The target is a SUKH-4 family immunity protein from Micropruina sp., or possibly one domain of it.

Target sequence: MTDPTDAARVWGDPVRWPAGLVRDLGLTGRAAGVLVQVGLPDAAEPLFAAGPLRPVFSGPEAGAIQFGTDFGSRICVRPPDGEVVSVREDGGPIRRVNADLASFAEFLFRAASTLATFPQLDDDAIDRSVATLRQELLRIDSSAFADPDDWWALIFEQLRDGLL

Starting minibinder sequence: MIKKRFKRFLKEKLEFFGILSDEEFEKLEDKVPEEIVKKFKKFSNEARIFGYKDEKYIKGLKKLLKEAVKIIKKI

All structures and binding outcomes here are computed predictions, and none has been measured.

## Trial 1: Arg5Gln

Arg5, in the binder's first helix, forms a salt bridge with target Asp123, hydrogen-bonds to the Leu159 backbone and touches Ile126, Asp127, Arg160 and Gly162. With glutamine here, predicted affinity increases, and this becomes the working design. Gln5 hydrogen-bonds to the target's Asp127 and Asp123 backbone while staying against Ile126. A neutral amide may fit better beside the target's positive Arg160.

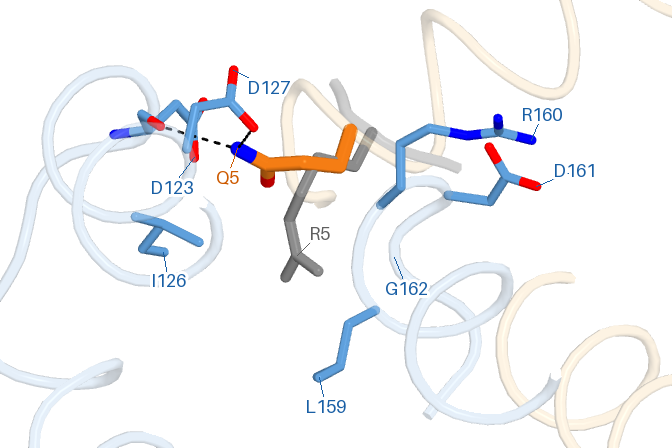
Arg5Gln near target Asp123, Ile126, Asp127 and Arg160, with the old side chain gray, the new one orange and target residues blue. Only one of the repeated predictions is pictured each time, with dashes for its possible hydrogen bonds; the text follows the consensus of the predictions, so the two can differ.

## Trial 2: Phe9Ile

Phe9, further along that helix, rests against target Asp161 and Leu163. Isoleucine is expected to reduce affinity sharply and is not kept. It reaches Asp161 but loses Leu163, suggesting that a short, branched side chain covers this surface less well than a ring.

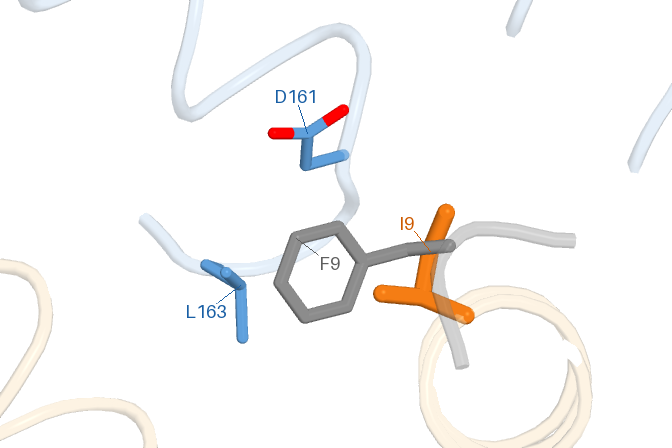
Phe9Ile with target Asp161 and Leu163.

## Trial 3: Lys4Arg/Phe9Tyr/Ile36Leu

In the first helix, binder Lys4 contacts target Asp123 and pairs with Asp124, while Phe9 meets Asp161 and Leu163. Ile36, in the third helix, has no steady target contact. Predicted affinity increases, and all three substitutions enter the working design. Arg4 adds a salt bridge to target Asp127, Tyr9 preserves the ring's contacts, and Leu36 stays off the interface. The extra charge pairing may help, but no single substitution can be credited.

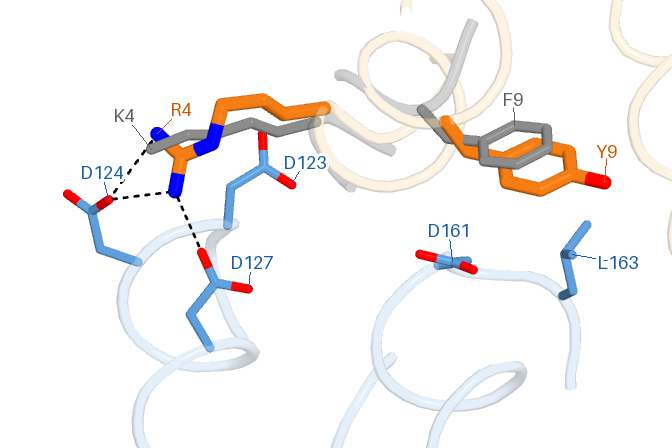
Lys4Arg and Phe9Tyr with target Asp123, Asp124, Asp127, Asp161 and Leu163.

## Trial 4: Asp22Ala

Asp22 sits in the binder's second helix, without steady target contact. Alanine leaves predicted affinity about the same, so the working design stands. Ala22 makes no steady contact either, which probably explains the tolerance.

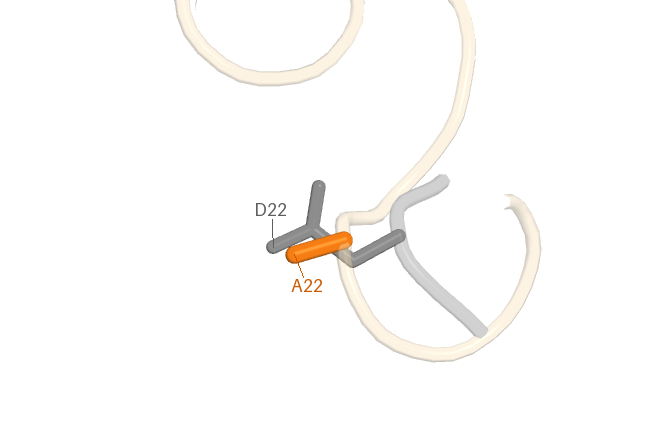
Asp22Ala, with no target residue close enough to draw.

## Trial 5: Arg48Glu

From the binder's third helix, Arg48 forms a salt bridge with target Asp70, hydrogen-bonds to Gln158 and the Pro46 backbone, and lies along Leu154 and Ile155. Predicted affinity decreases greatly with glutamate, and Arg48 stays. Glu48 loses those contacts, gaining only a backbone hydrogen bond to target Arg95. Its negative charge also lands near target Glu157, probably adding repulsion.

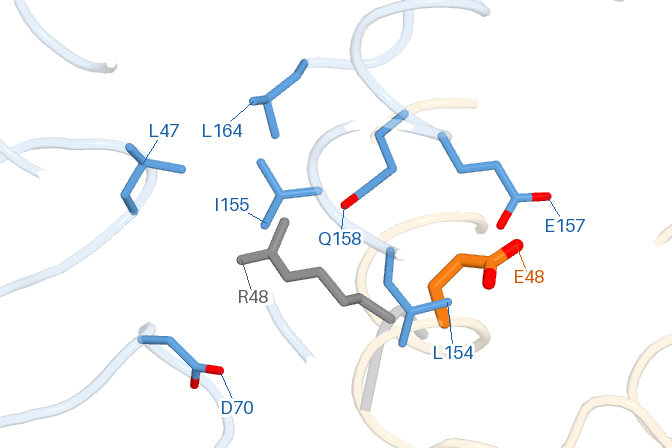
Arg48Glu among target Asp70, Leu154, Ile155, Glu157 and Gln158.

## Trial 6: Phe50Asn

Phe50, also in the third helix, leans on target Arg88, and its backbone hydrogen-bonds to Arg95. Asparagine is expected to reduce affinity and is set aside. Asn50 offers only a backbone hydrogen bond to Arg88, and binder Arg48 loses its salt bridge to target Asp70. A small polar residue may support this end of the helix less well than a hydrophobic one.

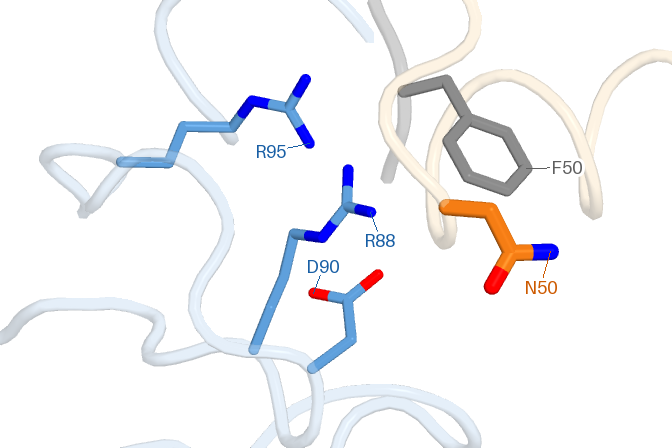
Phe50Asn beside target Arg88, Asp90 and Arg95.

## Trial 7: Phe40Ala

Phe40, in the binder's third helix, only grazes target Leu163. Predicted affinity is essentially unchanged with alanine, and the working design retains Phe40. Ala40 grazes the same residue, so the ring seems to add little to the interface.

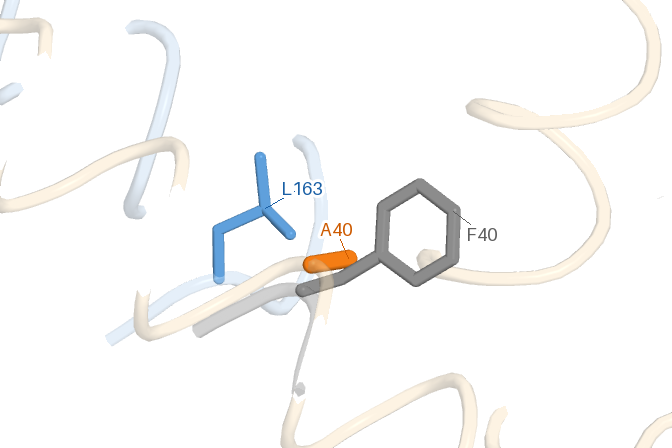
Phe40Ala near target Leu163.

## Trial 8: Arg4Ser/Tyr9Trp/Arg48Ser

Binder Arg4 pairs with target Asp124 and Asp127, Tyr9 covers Asp161 and Leu163, and Arg48 bridges to Asp70 beside Leu154, Ile155 and Gln158. The combination brings a large decrease in predicted affinity and is discarded. The binder can no longer be placed reliably, so its new contacts are unknown. Removing both arginines is a plausible cause, though the bulkier tryptophan could contribute.

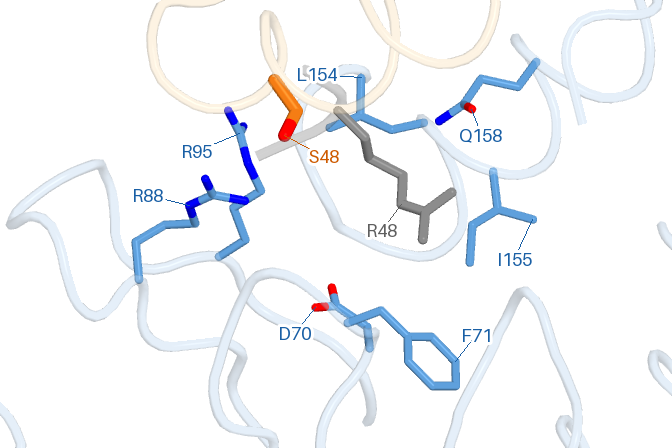
Arg48Ser with target Asp70, Phe71, Leu154, Ile155 and Gln158.

## Trial 9: Tyr52Ile

Tyr52, in the loop after the binder's third helix, touches target Leu154 and Glu157 and hydrogen-bonds to the Leu154 backbone. With isoleucine, predicted affinity holds roughly level, and the working design stays as it is. Ile52 has no steady target contact, so the tyrosine's interactions appear dispensable or compensated elsewhere.

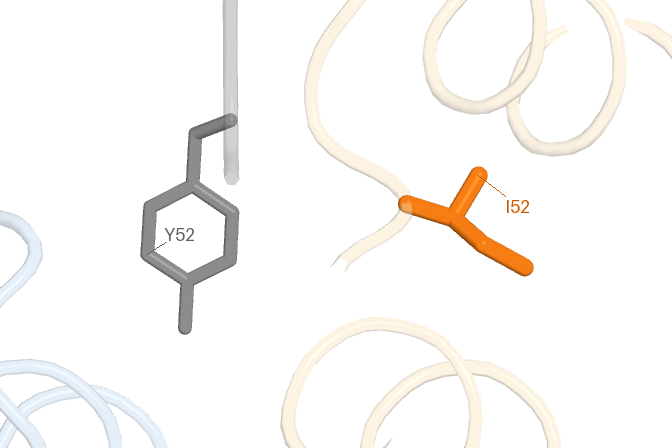
Tyr52Ile, with the old binder laid onto the new pose and no target residue close enough to draw.

## Trial 10: Phe50Leu

Binder Phe50 lies against target Arg88, with a backbone hydrogen bond to Arg95. Leucine is expected to enhance affinity and joins the working design. Leu50 merely brushes target Arg88, Asp90 and Arg95, so contacts do not explain the gain. Given the asparagine result, a medium-sized hydrophobic residue that favors a helix may suit this position.

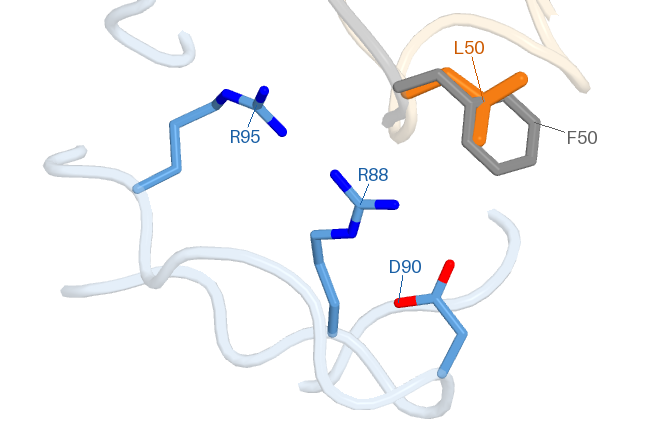
Phe50Leu beside target Arg88, Asp90 and Arg95.

## Trial 11: Tyr9Leu

The ring of binder Tyr9 sits on target Asp161 and Leu163. Predicted affinity decreases steeply with leucine, so tyrosine remains. Leu9 still touches both residues, although binder Glu46 and Ile49 lose contact with target Phe71 and Gly72, respectively. Together with the isoleucine result, this suggests that a broad aromatic face matters more than simply reaching Leu163.

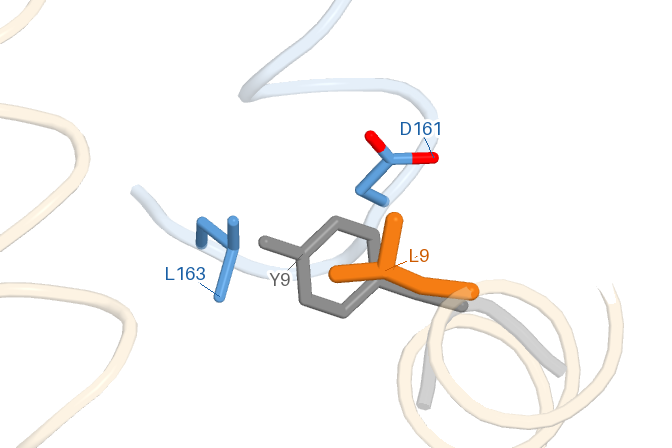
Tyr9Leu with target Asp161 and Leu163.

## Trial 12: Glu46Ala

Glu46, in the binder's third helix, lies against target Phe71. Predicted affinity decreases with alanine, which is not carried forward. Ala46 hardly reaches the ring, so the length of the glutamate side chain probably provides useful packing.

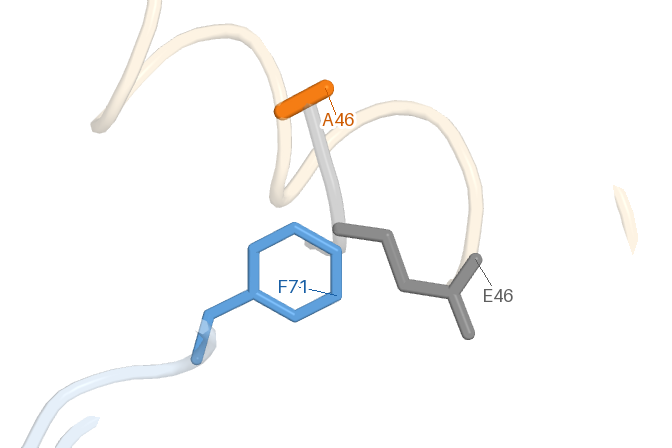
Glu46Ala next to target Phe71.

## Trial 13: Tyr9Phe/Phe40Leu/Leu50Ala

Binder Tyr9 contacts target Asp161 and Leu163, Phe40 skims Leu163, and Leu50 lightly touches Arg88, Asp90 and Arg95. Together the substitutions are expected to reduce affinity greatly, and none is kept. Phe9 and Leu40 retain their predecessors' contacts, while Ala50 makes a backbone hydrogen bond to target Arg88. Losing the tyrosine hydroxyl or the bulk at position 50 could matter, but the effects cannot be separated.

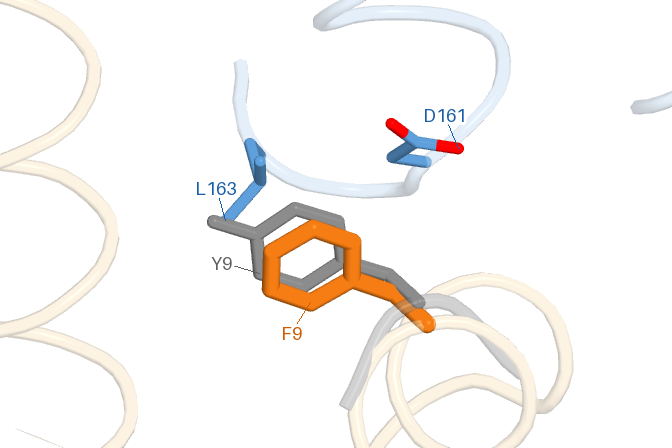
Tyr9Phe with target Asp161 and Leu163.

## Trial 14: Arg4His

Binder Arg4 forms salt bridges with target Asp124 and Asp127, and both touches Asp123 and hydrogen-bonds to its backbone. With histidine, predicted affinity decreases, and the working design keeps arginine. His4 holds only the packing against Asp123. Shorter and mostly uncharged, it is probably a poor partner for this acidic patch.

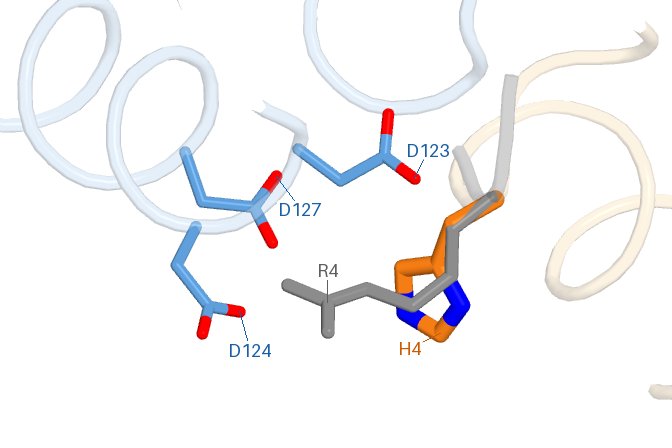
Arg4His facing target Asp123, Asp124 and Asp127.

## Trial 15: Gln5Thr

Binder Gln5 hydrogen-bonds to the target's Asp127 and Asp123 backbone, and touches Ile126 and Asp161. Threonine is expected to reduce affinity and is dropped. Thr5 makes only glancing contacts, and binder Arg4 and Arg8 both lose their salt bridges to Asp127. Glutamine's longer reach may help hold the first helix in place.

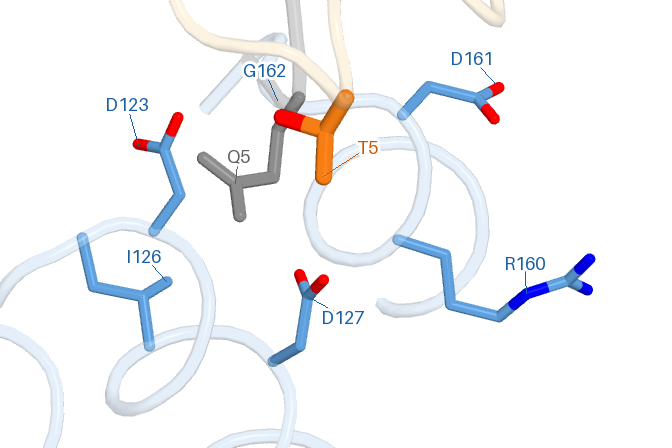
Gln5Thr among target Asp123, Ile126, Asp127, Arg160 and Asp161.

## Trial 16: Ser44Pro

Ser44, within the binder's third helix, hydrogen-bonds to target Gln158 and touches Leu163. A large decrease in predicted affinity follows, and serine stays. Pro44 still meets both residues, but neighboring binder Asn45 loses target Pro46, Phe71 and Gln158. Proline lacks a backbone amide hydrogen and may distort the helix.

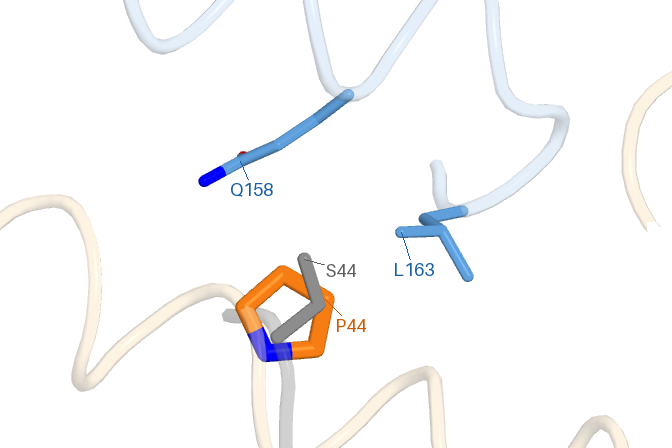
Ser44Pro with target Gln158 and Leu163.

## Trial 17: Arg4His/Arg8Glu/Ile49Ala

Binder Arg4 pairs with target Asp124 and Asp127, while Arg8, a turn along the helix, binds Asp127 and the Arg160 backbone. In the third helix, Ile49 touches target Gly72 and Arg88, and its backbone hydrogen-bonds to Arg88 and Arg95. Predicted affinity decreases markedly, leaving the working design unchanged. His4 contacts only Asp123, Glu8 has no steady contact, and Ala49 keeps just the bond to Arg95. Histidine alone cost less, so the charge reversal, the lost packing or both probably add to the decline.

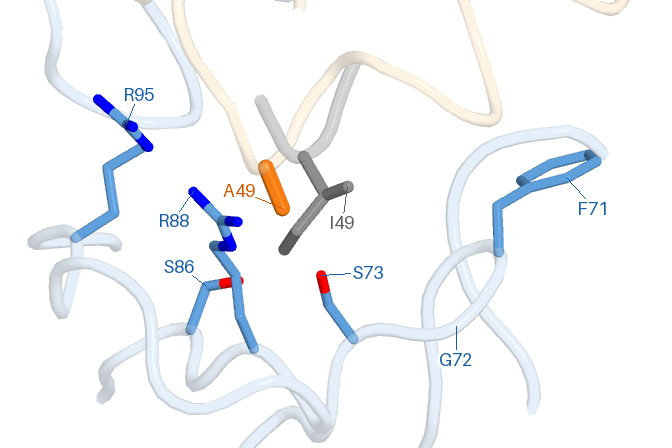
Ile49Ala near target Phe71, Gly72, Arg88 and Arg95.

## Trial 18: Arg4Lys

Binder Arg4 engages the target's cluster of Asp123, Asp124 and Asp127. Returning to lysine is expected to reduce affinity sharply, and arginine is retained. Lys4 has no steady target contact here, and binder Asn45 and Glu46 lose target Phe71. Arginine's broad charged group may span the aspartates better. Lysine did reach this patch in the starting design, however, so the size of the loss may reflect a shifted pose.

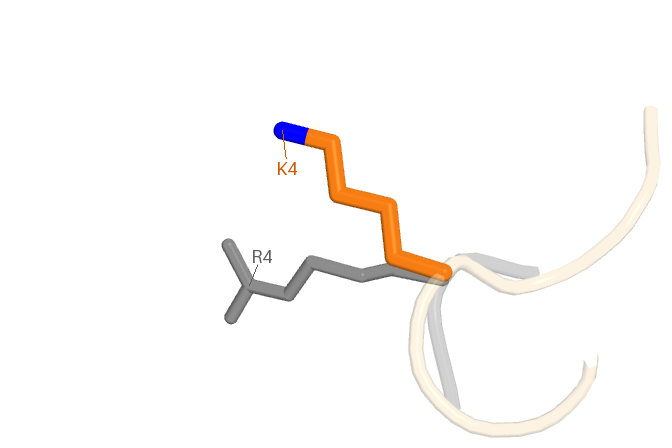
Arg4Lys, with the old binder laid onto the new pose and no target residue close enough to draw.

## Trial 19: Asn45Ile

Asn45, in the binder's third helix, touches target Pro46 and Phe71 and hydrogen-bonds to Gln158. Predicted affinity decreases with isoleucine, which is not adopted. Ile45 makes no steady contact, and binder Ser44 loses its side-chain hydrogen bond to Gln158. A compact polar residue seems to fit here better than a branched hydrophobic one.

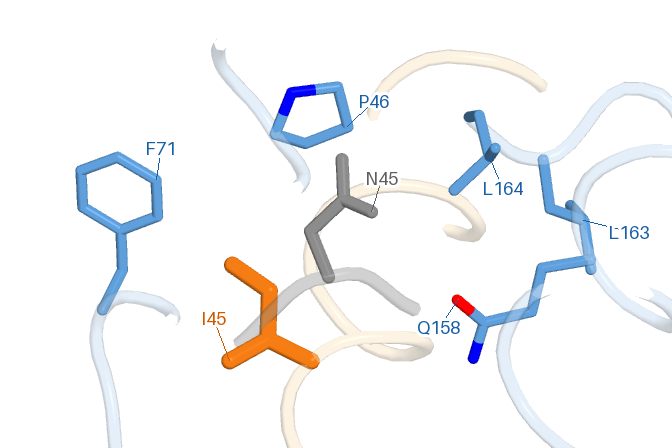
Asn45Ile near target Pro46, Phe71 and Gln158.

## The final design

The best design overall is the one from trial 10, carrying Lys4Arg/Arg5Gln/Phe9Tyr/Ile36Leu/Phe50Leu. Its predicted affinity is far higher than that of the starting design, and its interface is modelled with confidence.

Final sequence: MIKRQFKRYLKEKLEFFGILSDEEFEKLEDKVPEELVKKFKKFSNEARILGYKDEKYIKGLKKLLKEAVKIIKKI

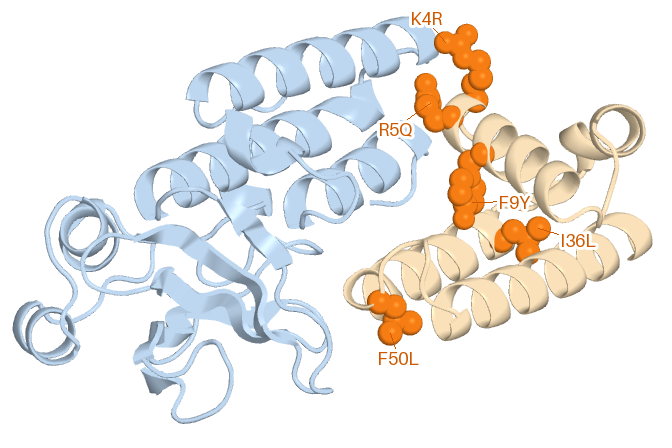
The final complex, with the target pale blue, the binder pale orange and side chains that differ from the start as orange spheres.

## What this target wants

On the binder's first helix, the predictions favor arginine at position 4, facing target Asp123, Asp124 and Asp127, and the neutral amide of glutamine at 5. Arg8 also pairs with Asp127, though it was never changed alone. Position 9 favors an aromatic ring, tyrosine in the best design, over target Asp161 and Leu163.

On the third helix, they favor arginine at 48, reaching target Asp70 and Gln158, and the small polar Ser44 and Asn45 beside Gln158. Position 46 benefits from a side chain long enough to meet target Phe71, and 50 does best with leucine. Ile49 contacts target Gly72 and Arg88, but its own contribution is untested. Binder positions 22, 40 and 52 tolerate the substitutions tried.

The predictions argue against lysine or histidine at 4, threonine at 5, aliphatic residues at 9, proline at 44, isoleucine at 45, alanine at 46, negative charge at 48 and asparagine at 50.